# Tuning a minibinder against ketopantoate hydroxymethyltransferase

The target is ketopantoate hydroxymethyltransferase from Paenibacillaceae.

Target sequence: MITTHFLNKVARFADSRVAKIVLNETYEITKFTLKRVENNELILNYMVPFGSVETITLIELKEADDRTLSSNEVYVPVTTDTIMIQTIEVKEG

Starting binder: DYSYIYDAEDARADGPDEVVFFTQTLDLPASLAELEREEELVAAVRELLRRARAGEVRRVPLR

Nothing here is measured in a lab: a prediction model computes the structures, and its rating of each interface decides the outcome.

## Round 1: F22L+R46N

Binder F22, on the first strand, rests against target I59, N72, V74 and Q86. Binder R46, on the second helix, forms a salt bridge with target E63, close to the positive R17 and R67. What do smaller side chains do here?

Prediction: The variant ranks worse than the starting design, which remains the baseline. L22 keeps its backbone hydrogen bonds but packs only against target Q86, while N46 trades the salt bridge for contact with target F13. Either loss could be responsible.

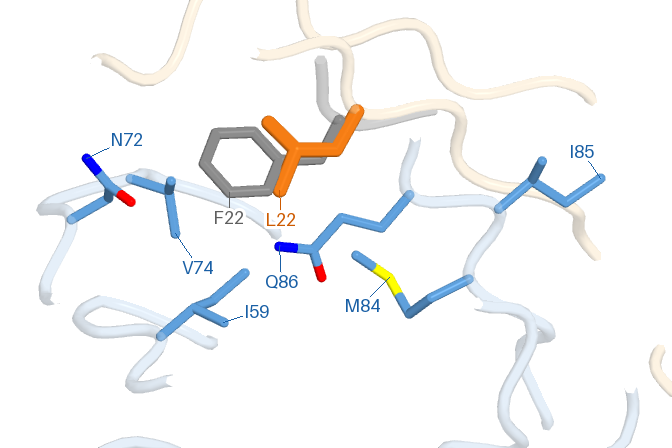
F22L near target I59, N72, V74 and Q86, with the old side chain gray, the new one orange and target residues blue. The close-ups each come from a single predicted structure, whose polar contacts are dashed; some don't hold up in repeat predictions, and the text doesn't count them.

## Round 2: Q24Y+L26V+L32W

On the binder's strand, Q24 hydrogen-bonds to target Q86, and L26 contacts target I88 and V90. In its first helix, L32 meets target F6. How do two aromatics and a valine fare?

Prediction: They rank far lower. The model cannot place the binder reliably, leaving no contacts to explain why.

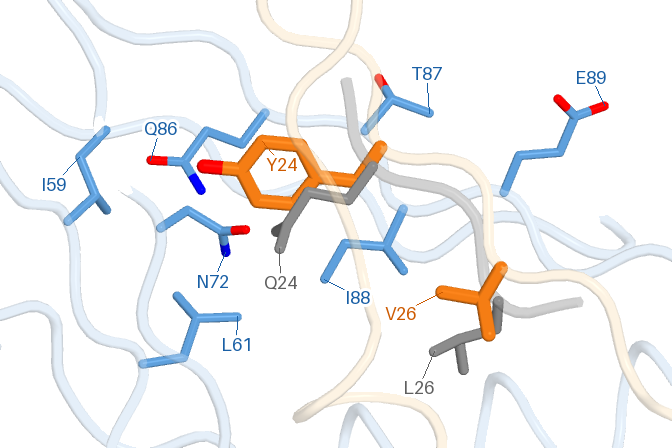
Q24Y+L26V with target N72, Q86, I88 and E89.

## Round 3: T25D+A54T

Binder T25 lies against target K91, and the binder's loop residue A54 grazes target N72. Does extra polarity matter?

Prediction: The ranking is essentially unchanged, and the baseline stays. T54 hydrogen-bonds to target N72. D25 forms a salt bridge with target K91 but also sits near the negative E89, so attraction and repulsion may cancel.

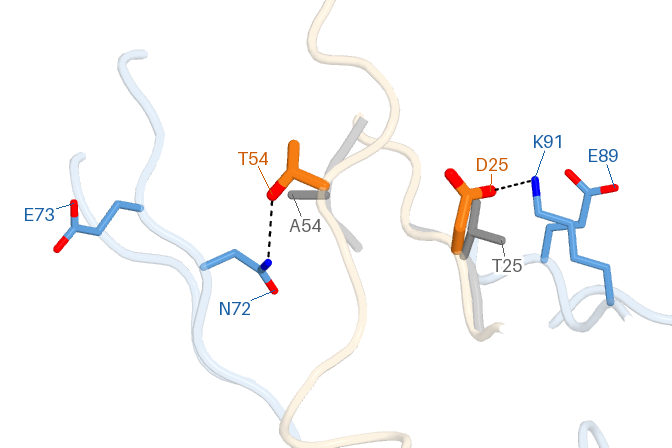
T25D+A54T with target N72, E89 and K91.

## Round 4: E18K+A30E

Binder E18 opens the strand, pairing its backbone with target D81 and I83. Binder A30, in the first helix, hardly reaches target I2 and E92. What happens when their charges change?

Prediction: Predicted affinity decreases. K18 bonds to the backbone of target P77, binder R59 loses its own bond there, and position 18 no longer pairs with target D81. E30 sits near target E92, so repulsion may contribute too.

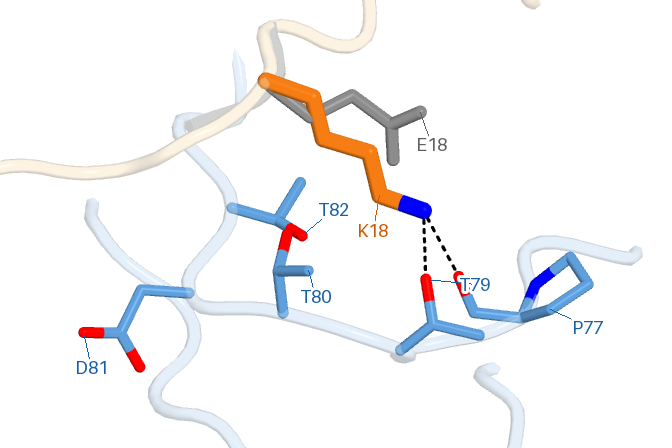
E18K with target P77, D81 and T82.

## Round 5: F21M+L26F

Along the binder's strand, F21 covers target I85, and L26 meets target I88 and V90. Are these hydrophobic residues interchangeable with others?

Prediction: The pair underperforms badly in silico, with no dependable binding pose. A rigid ring may fit poorly at position 26, though F21M could also be the cause.

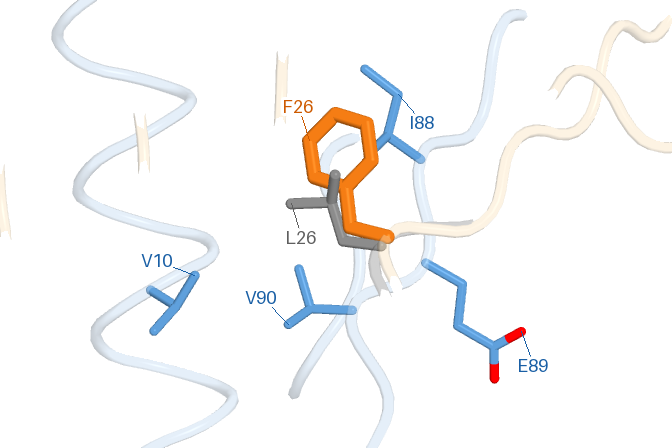
L26F with target V10, I88 and V90.

## Round 6: D17P+E18M+R59H

Binder D17 hydrogen-bonds to target T80 and D81, and its neighbor E18 pairs with the target backbone. R59, on the binder's second strand, bonds to target P77. What follows from replacing all three?

Prediction: The design ranks lower. M18 preserves the backbone pairing, but P17 and H59 make only glancing contact, and binder P16 leaves target M47, T82 and I83. Proline lacks a backbone NH and restricts the chain, so it plausibly distorts this loop.

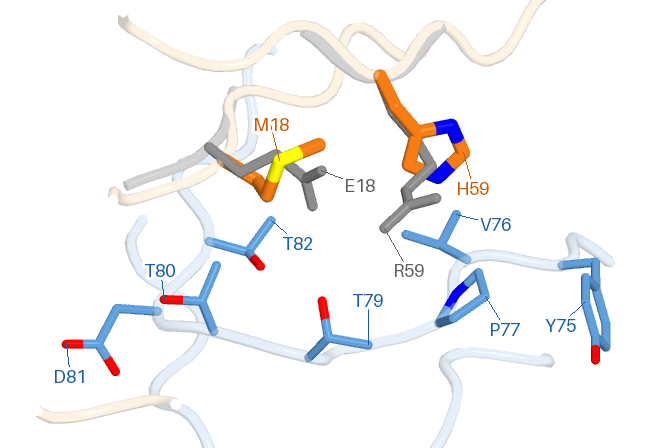
E18M+R59H with target V76, P77, T80 and D81.

## Round 7: F22H+D27P+L28K

Binder F22 sits against target I59, N72, V74 and Q86. At the strand's end, binder D27 touches target G93, and L28 nestles among target I2, F6, V10 and V90. How do histidine, proline and lysine compare?

Prediction: Predicted affinity decreases sharply, and the binder's placement becomes uncertain. Lysine in a hydrophobic pocket and proline in a paired strand are both reasonable suspects.

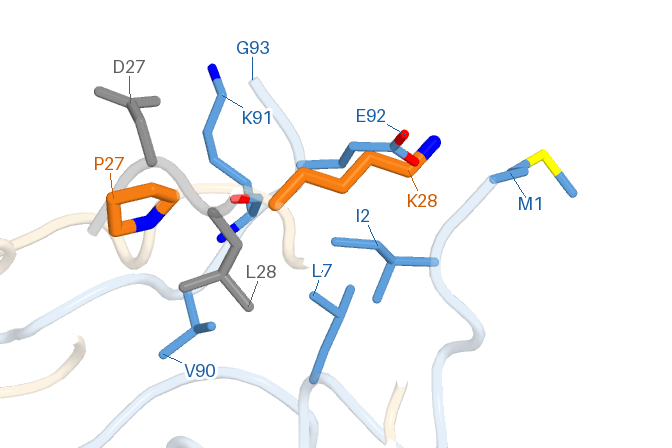
D27P+L28K laid onto the baseline pose, with target I2, V90, K91 and G93.

## Round 8: Q24N+L32N+V45I

Binder Q24 bonds to target Q86, while the binder's helices put L32 against target F6 and V45 against target F13. What do two asparagines and an isoleucine bring?

Prediction: This combination ranks worse. N24 adds a hydrogen bond to target N72, and I45 reaches target V10. However, N32 scarcely meets target F6, and binder L28 loses target V10 and V90. The lost hydrophobic packing probably outweighs the gains.

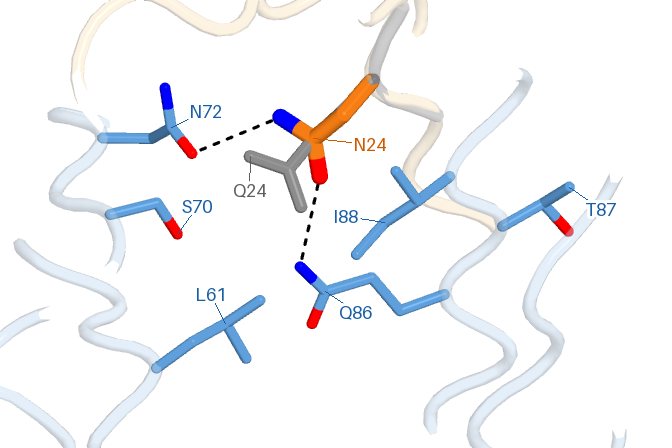
Q24N with target N72, Q86 and I88.

## Round 9: Q24K+L26A+L49I

Binder Q24, L26 and the helical L49 all contact target I88, with L49 also meeting target L69. How does this cluster respond to reshaping?

Prediction: The variant ranks far worse and yields no trustworthy pose. Alanine may leave a gap where L26 sat, but its effect cannot be separated from the others.

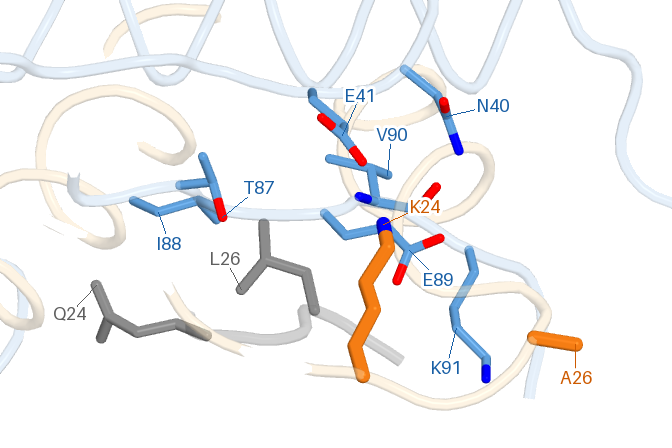
Q24K+L26A laid onto the baseline pose, with target I88, E89 and V90.

## Round 10: A11L+V45I

The binder's loop residue A11 has no consistent target contact, and V45 leans on target F13. What does added hydrophobic bulk do?

Prediction: The pair outperforms the baseline in silico and replaces it. I45 spans target V10 and F13, its extra carbon plausibly filling space. L11 makes no lasting target contact, yet binder Y6 and D10 now meet target I85 and I83, respectively, so it may help indirectly. V45I also appeared in the lower-ranked round 8, so accompanying mutations matter.

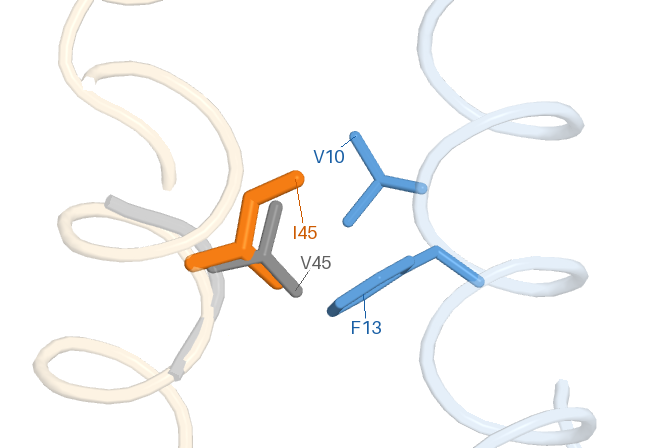
V45I with target V10 and F13.

## Round 11: Q24P+R46Y

Binder Q24 now hydrogen-bonds to target N72 and Q86 and pairs with the backbone of T87 and E89. Binder R46 still bridges to target E63 beside R17 and R67. How do proline and tyrosine fare?

Prediction: Predicted affinity increases, and both mutations carry forward. Y46 packs against target F13, E63, R67 and L69 and hydrogen-bonds to R17 and E63. A neutral ring with a hydroxyl likely suits this mixed patch while avoiding arginine's repulsion. P24 retains only target I88 and E89, so it may simply be tolerated.

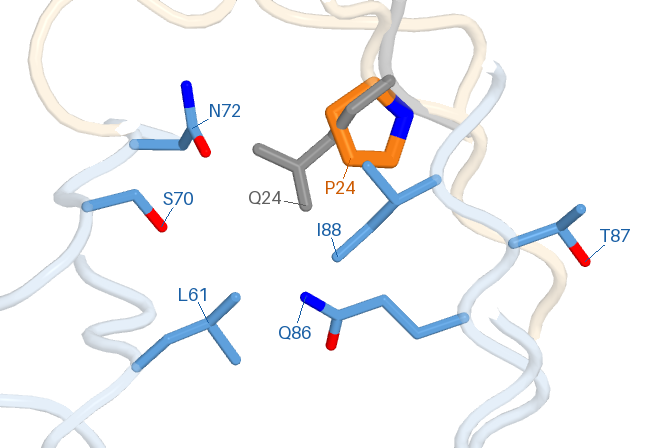
Q24P with target N72, Q86, T87 and I88.

## Round 12: I5E+T23S+L48A

Binder I5, in a loop, and L48, in the second helix, have no stable target contacts, while T23 just brushes target T87. Do such peripheral positions count?

Prediction: The design ranks lower. E5 and S23 barely reach the target, but binder L26, D27 and L28 lose contact with target I88, G93 and F6, respectively. The mutated residues' contacts do not explain this, though altered packing within the binder might.

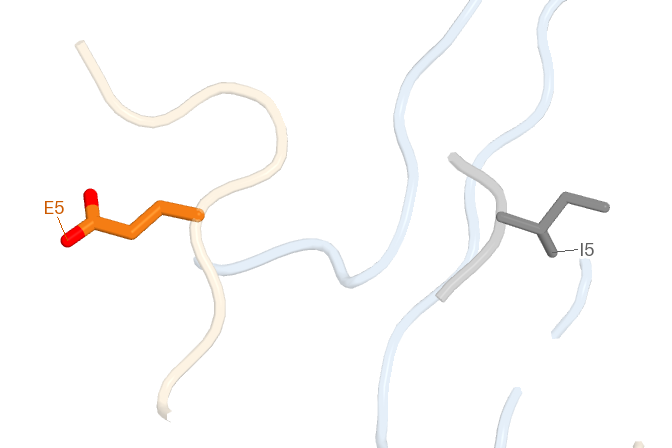
I5E, with the earlier binder laid onto the new pose and no target residue close enough to draw.

## Round 13: D10E+F22S+P24I

The binder's loop residue D10 currently lacks a steady partner. Binder F22 contacts target I59, N72, V74 and Q86, and P24 rests on target I88. What comes of changing them together?

Prediction: The trio ranks higher and becomes the baseline. The longer E10 hydrogen-bonds to target T33 and N45 and touches I83. S22 bonds to target Q86, while I24 packs against Q86 and restores backbone pairing with target T87, as a residue with an NH can. These gains seem to outweigh losing the ring, though no single mutation can take the credit.

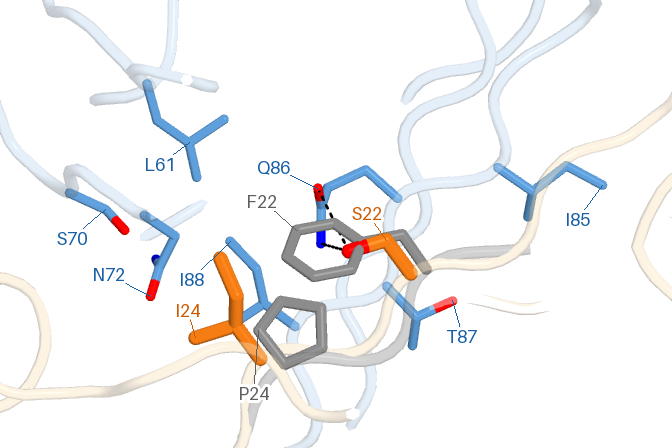
F22S+P24I with target N72, Q86, T87 and I88.

## Round 14: F21V+D27H+A52L

Binder F21 covers target I85, D27 touches target G93, and the loop residue A52 skims target N72. What does redistributing their bulk do?

Prediction: The result ranks far below the baseline. H27 keeps target G93 and L52 finds target I88, but V21 almost loses target I85. Binder V19 also leaves target I83, and S22 loses its bonds to target Q86, suggesting a less well seated strand.

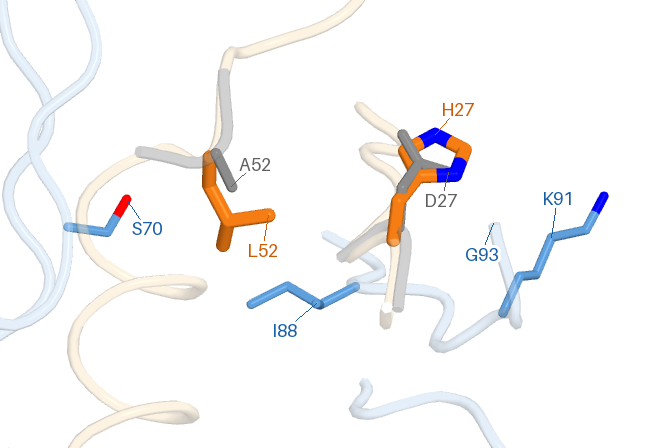
D27H+A52L with target S70, I88, K91 and G93.

## Round 15: D17L+I24R+Y46R

Binder D17 bonds to target T80, close to the similarly charged D81. Binder I24 lies against target Q86, and Y46 bonds to target R17 and E63. How do a leucine and two arginines perform?

Prediction: They underperform heavily in silico, without a reliable pose. R46 may revive the repulsion from target R17 and R67, but the starting design docked with it, so the other mutations probably contribute.

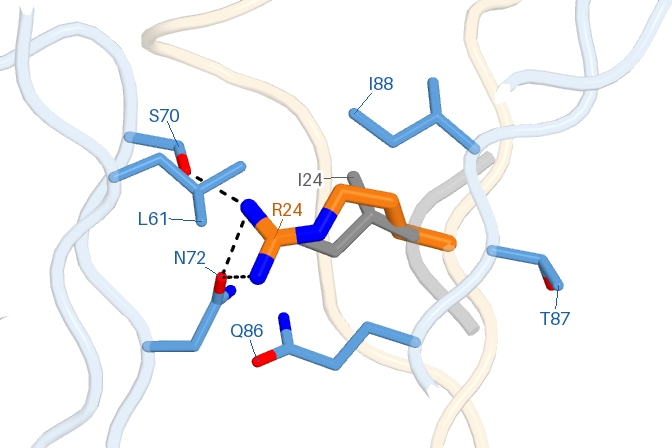
I24R with target L61, N72, Q86 and I88.

## Round 16: L26F+P29V

Binder L26 packs against target I88 and V90, while P29, just past the strand, grazes target I2. What about phenylalanine and valine here?

Prediction: Predicted affinity drops steeply, and the model settles on no clear pose. L26F is shared with round 5, which points toward a poor fit for the ring, although it is never tested alone.

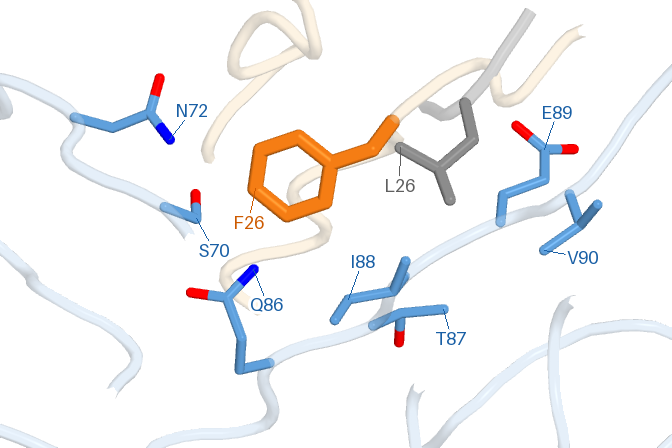
L26F laid onto the baseline pose, with target I88, E89 and V90.

## Round 17: Y4H+V20N+P29W

The binder's loop residue Y4 bonds to target E41 and N45 and lies against I43 and I85. Binder V20 sits among target V76, T82 and M84, and P29 hardly touches target I2. What is the effect of swapping all three?

Prediction: The variant ranks much lower. H4 loses the tyrosine's contacts, and W29 remains marginal. N20 bonds to target T82 but puts a polar amide against the hydrophobic V76 and M84. The changes at positions 4 and 20 are the likeliest costs.

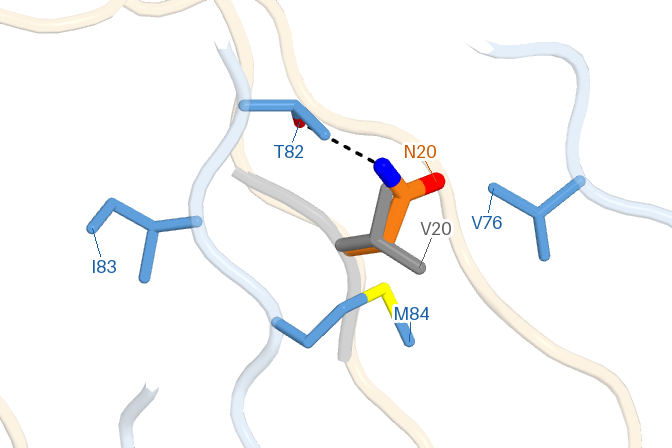
V20N with target V76, T82 and M84.

## What this target wants from a binder

The best design comes from round 13 and ranks far better than the start, with a confidently predicted interface. It carries D10E+A11L+F22S+Q24I+V45I+R46Y.

Final binder: DYSYIYDAEELRADGPDEVVFSTITLDLPASLAELEREEELVAAIYELLRRARAGEVRRVPLR

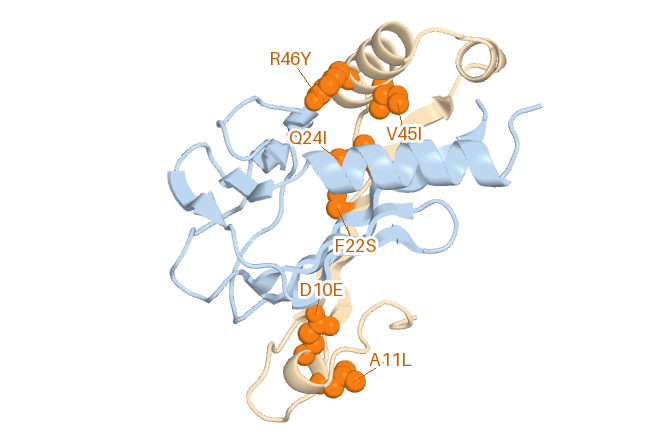
The final complex, with the target pale blue, the binder pale orange and side chains that differ from the start as orange spheres.

The predictions favor a binder whose residues 17 to 28 pair backbone to backbone with the target from D81 to G93. Hydrophobic side chains support that pairing: binder V20 against target V76 and M84, F21 over target I85, L26 against target I88 and V90, and L28 in the pocket around target F6 and V10. Midway along, a small polar S22 and an aliphatic I24 share target Q86.

On the binder's helices, the model favors hydrophobic L32 against target F6, I45 against target V10 and F13, and a neutral, hydrogen-bonding aromatic at 46 beside target R17 and E63. Binder Y4, E10, D17 and R59 add hydrogen bonds around the edges.

The predictions argue most consistently against replacing binder L26, since every variant that does so ranks far worse. They also discourage polar residues at binder positions 20, 28 and 32, removing the ring at 4 or 21, and replacing D17. Because every mutation arrives with others, these preferences remain inferences from combinations.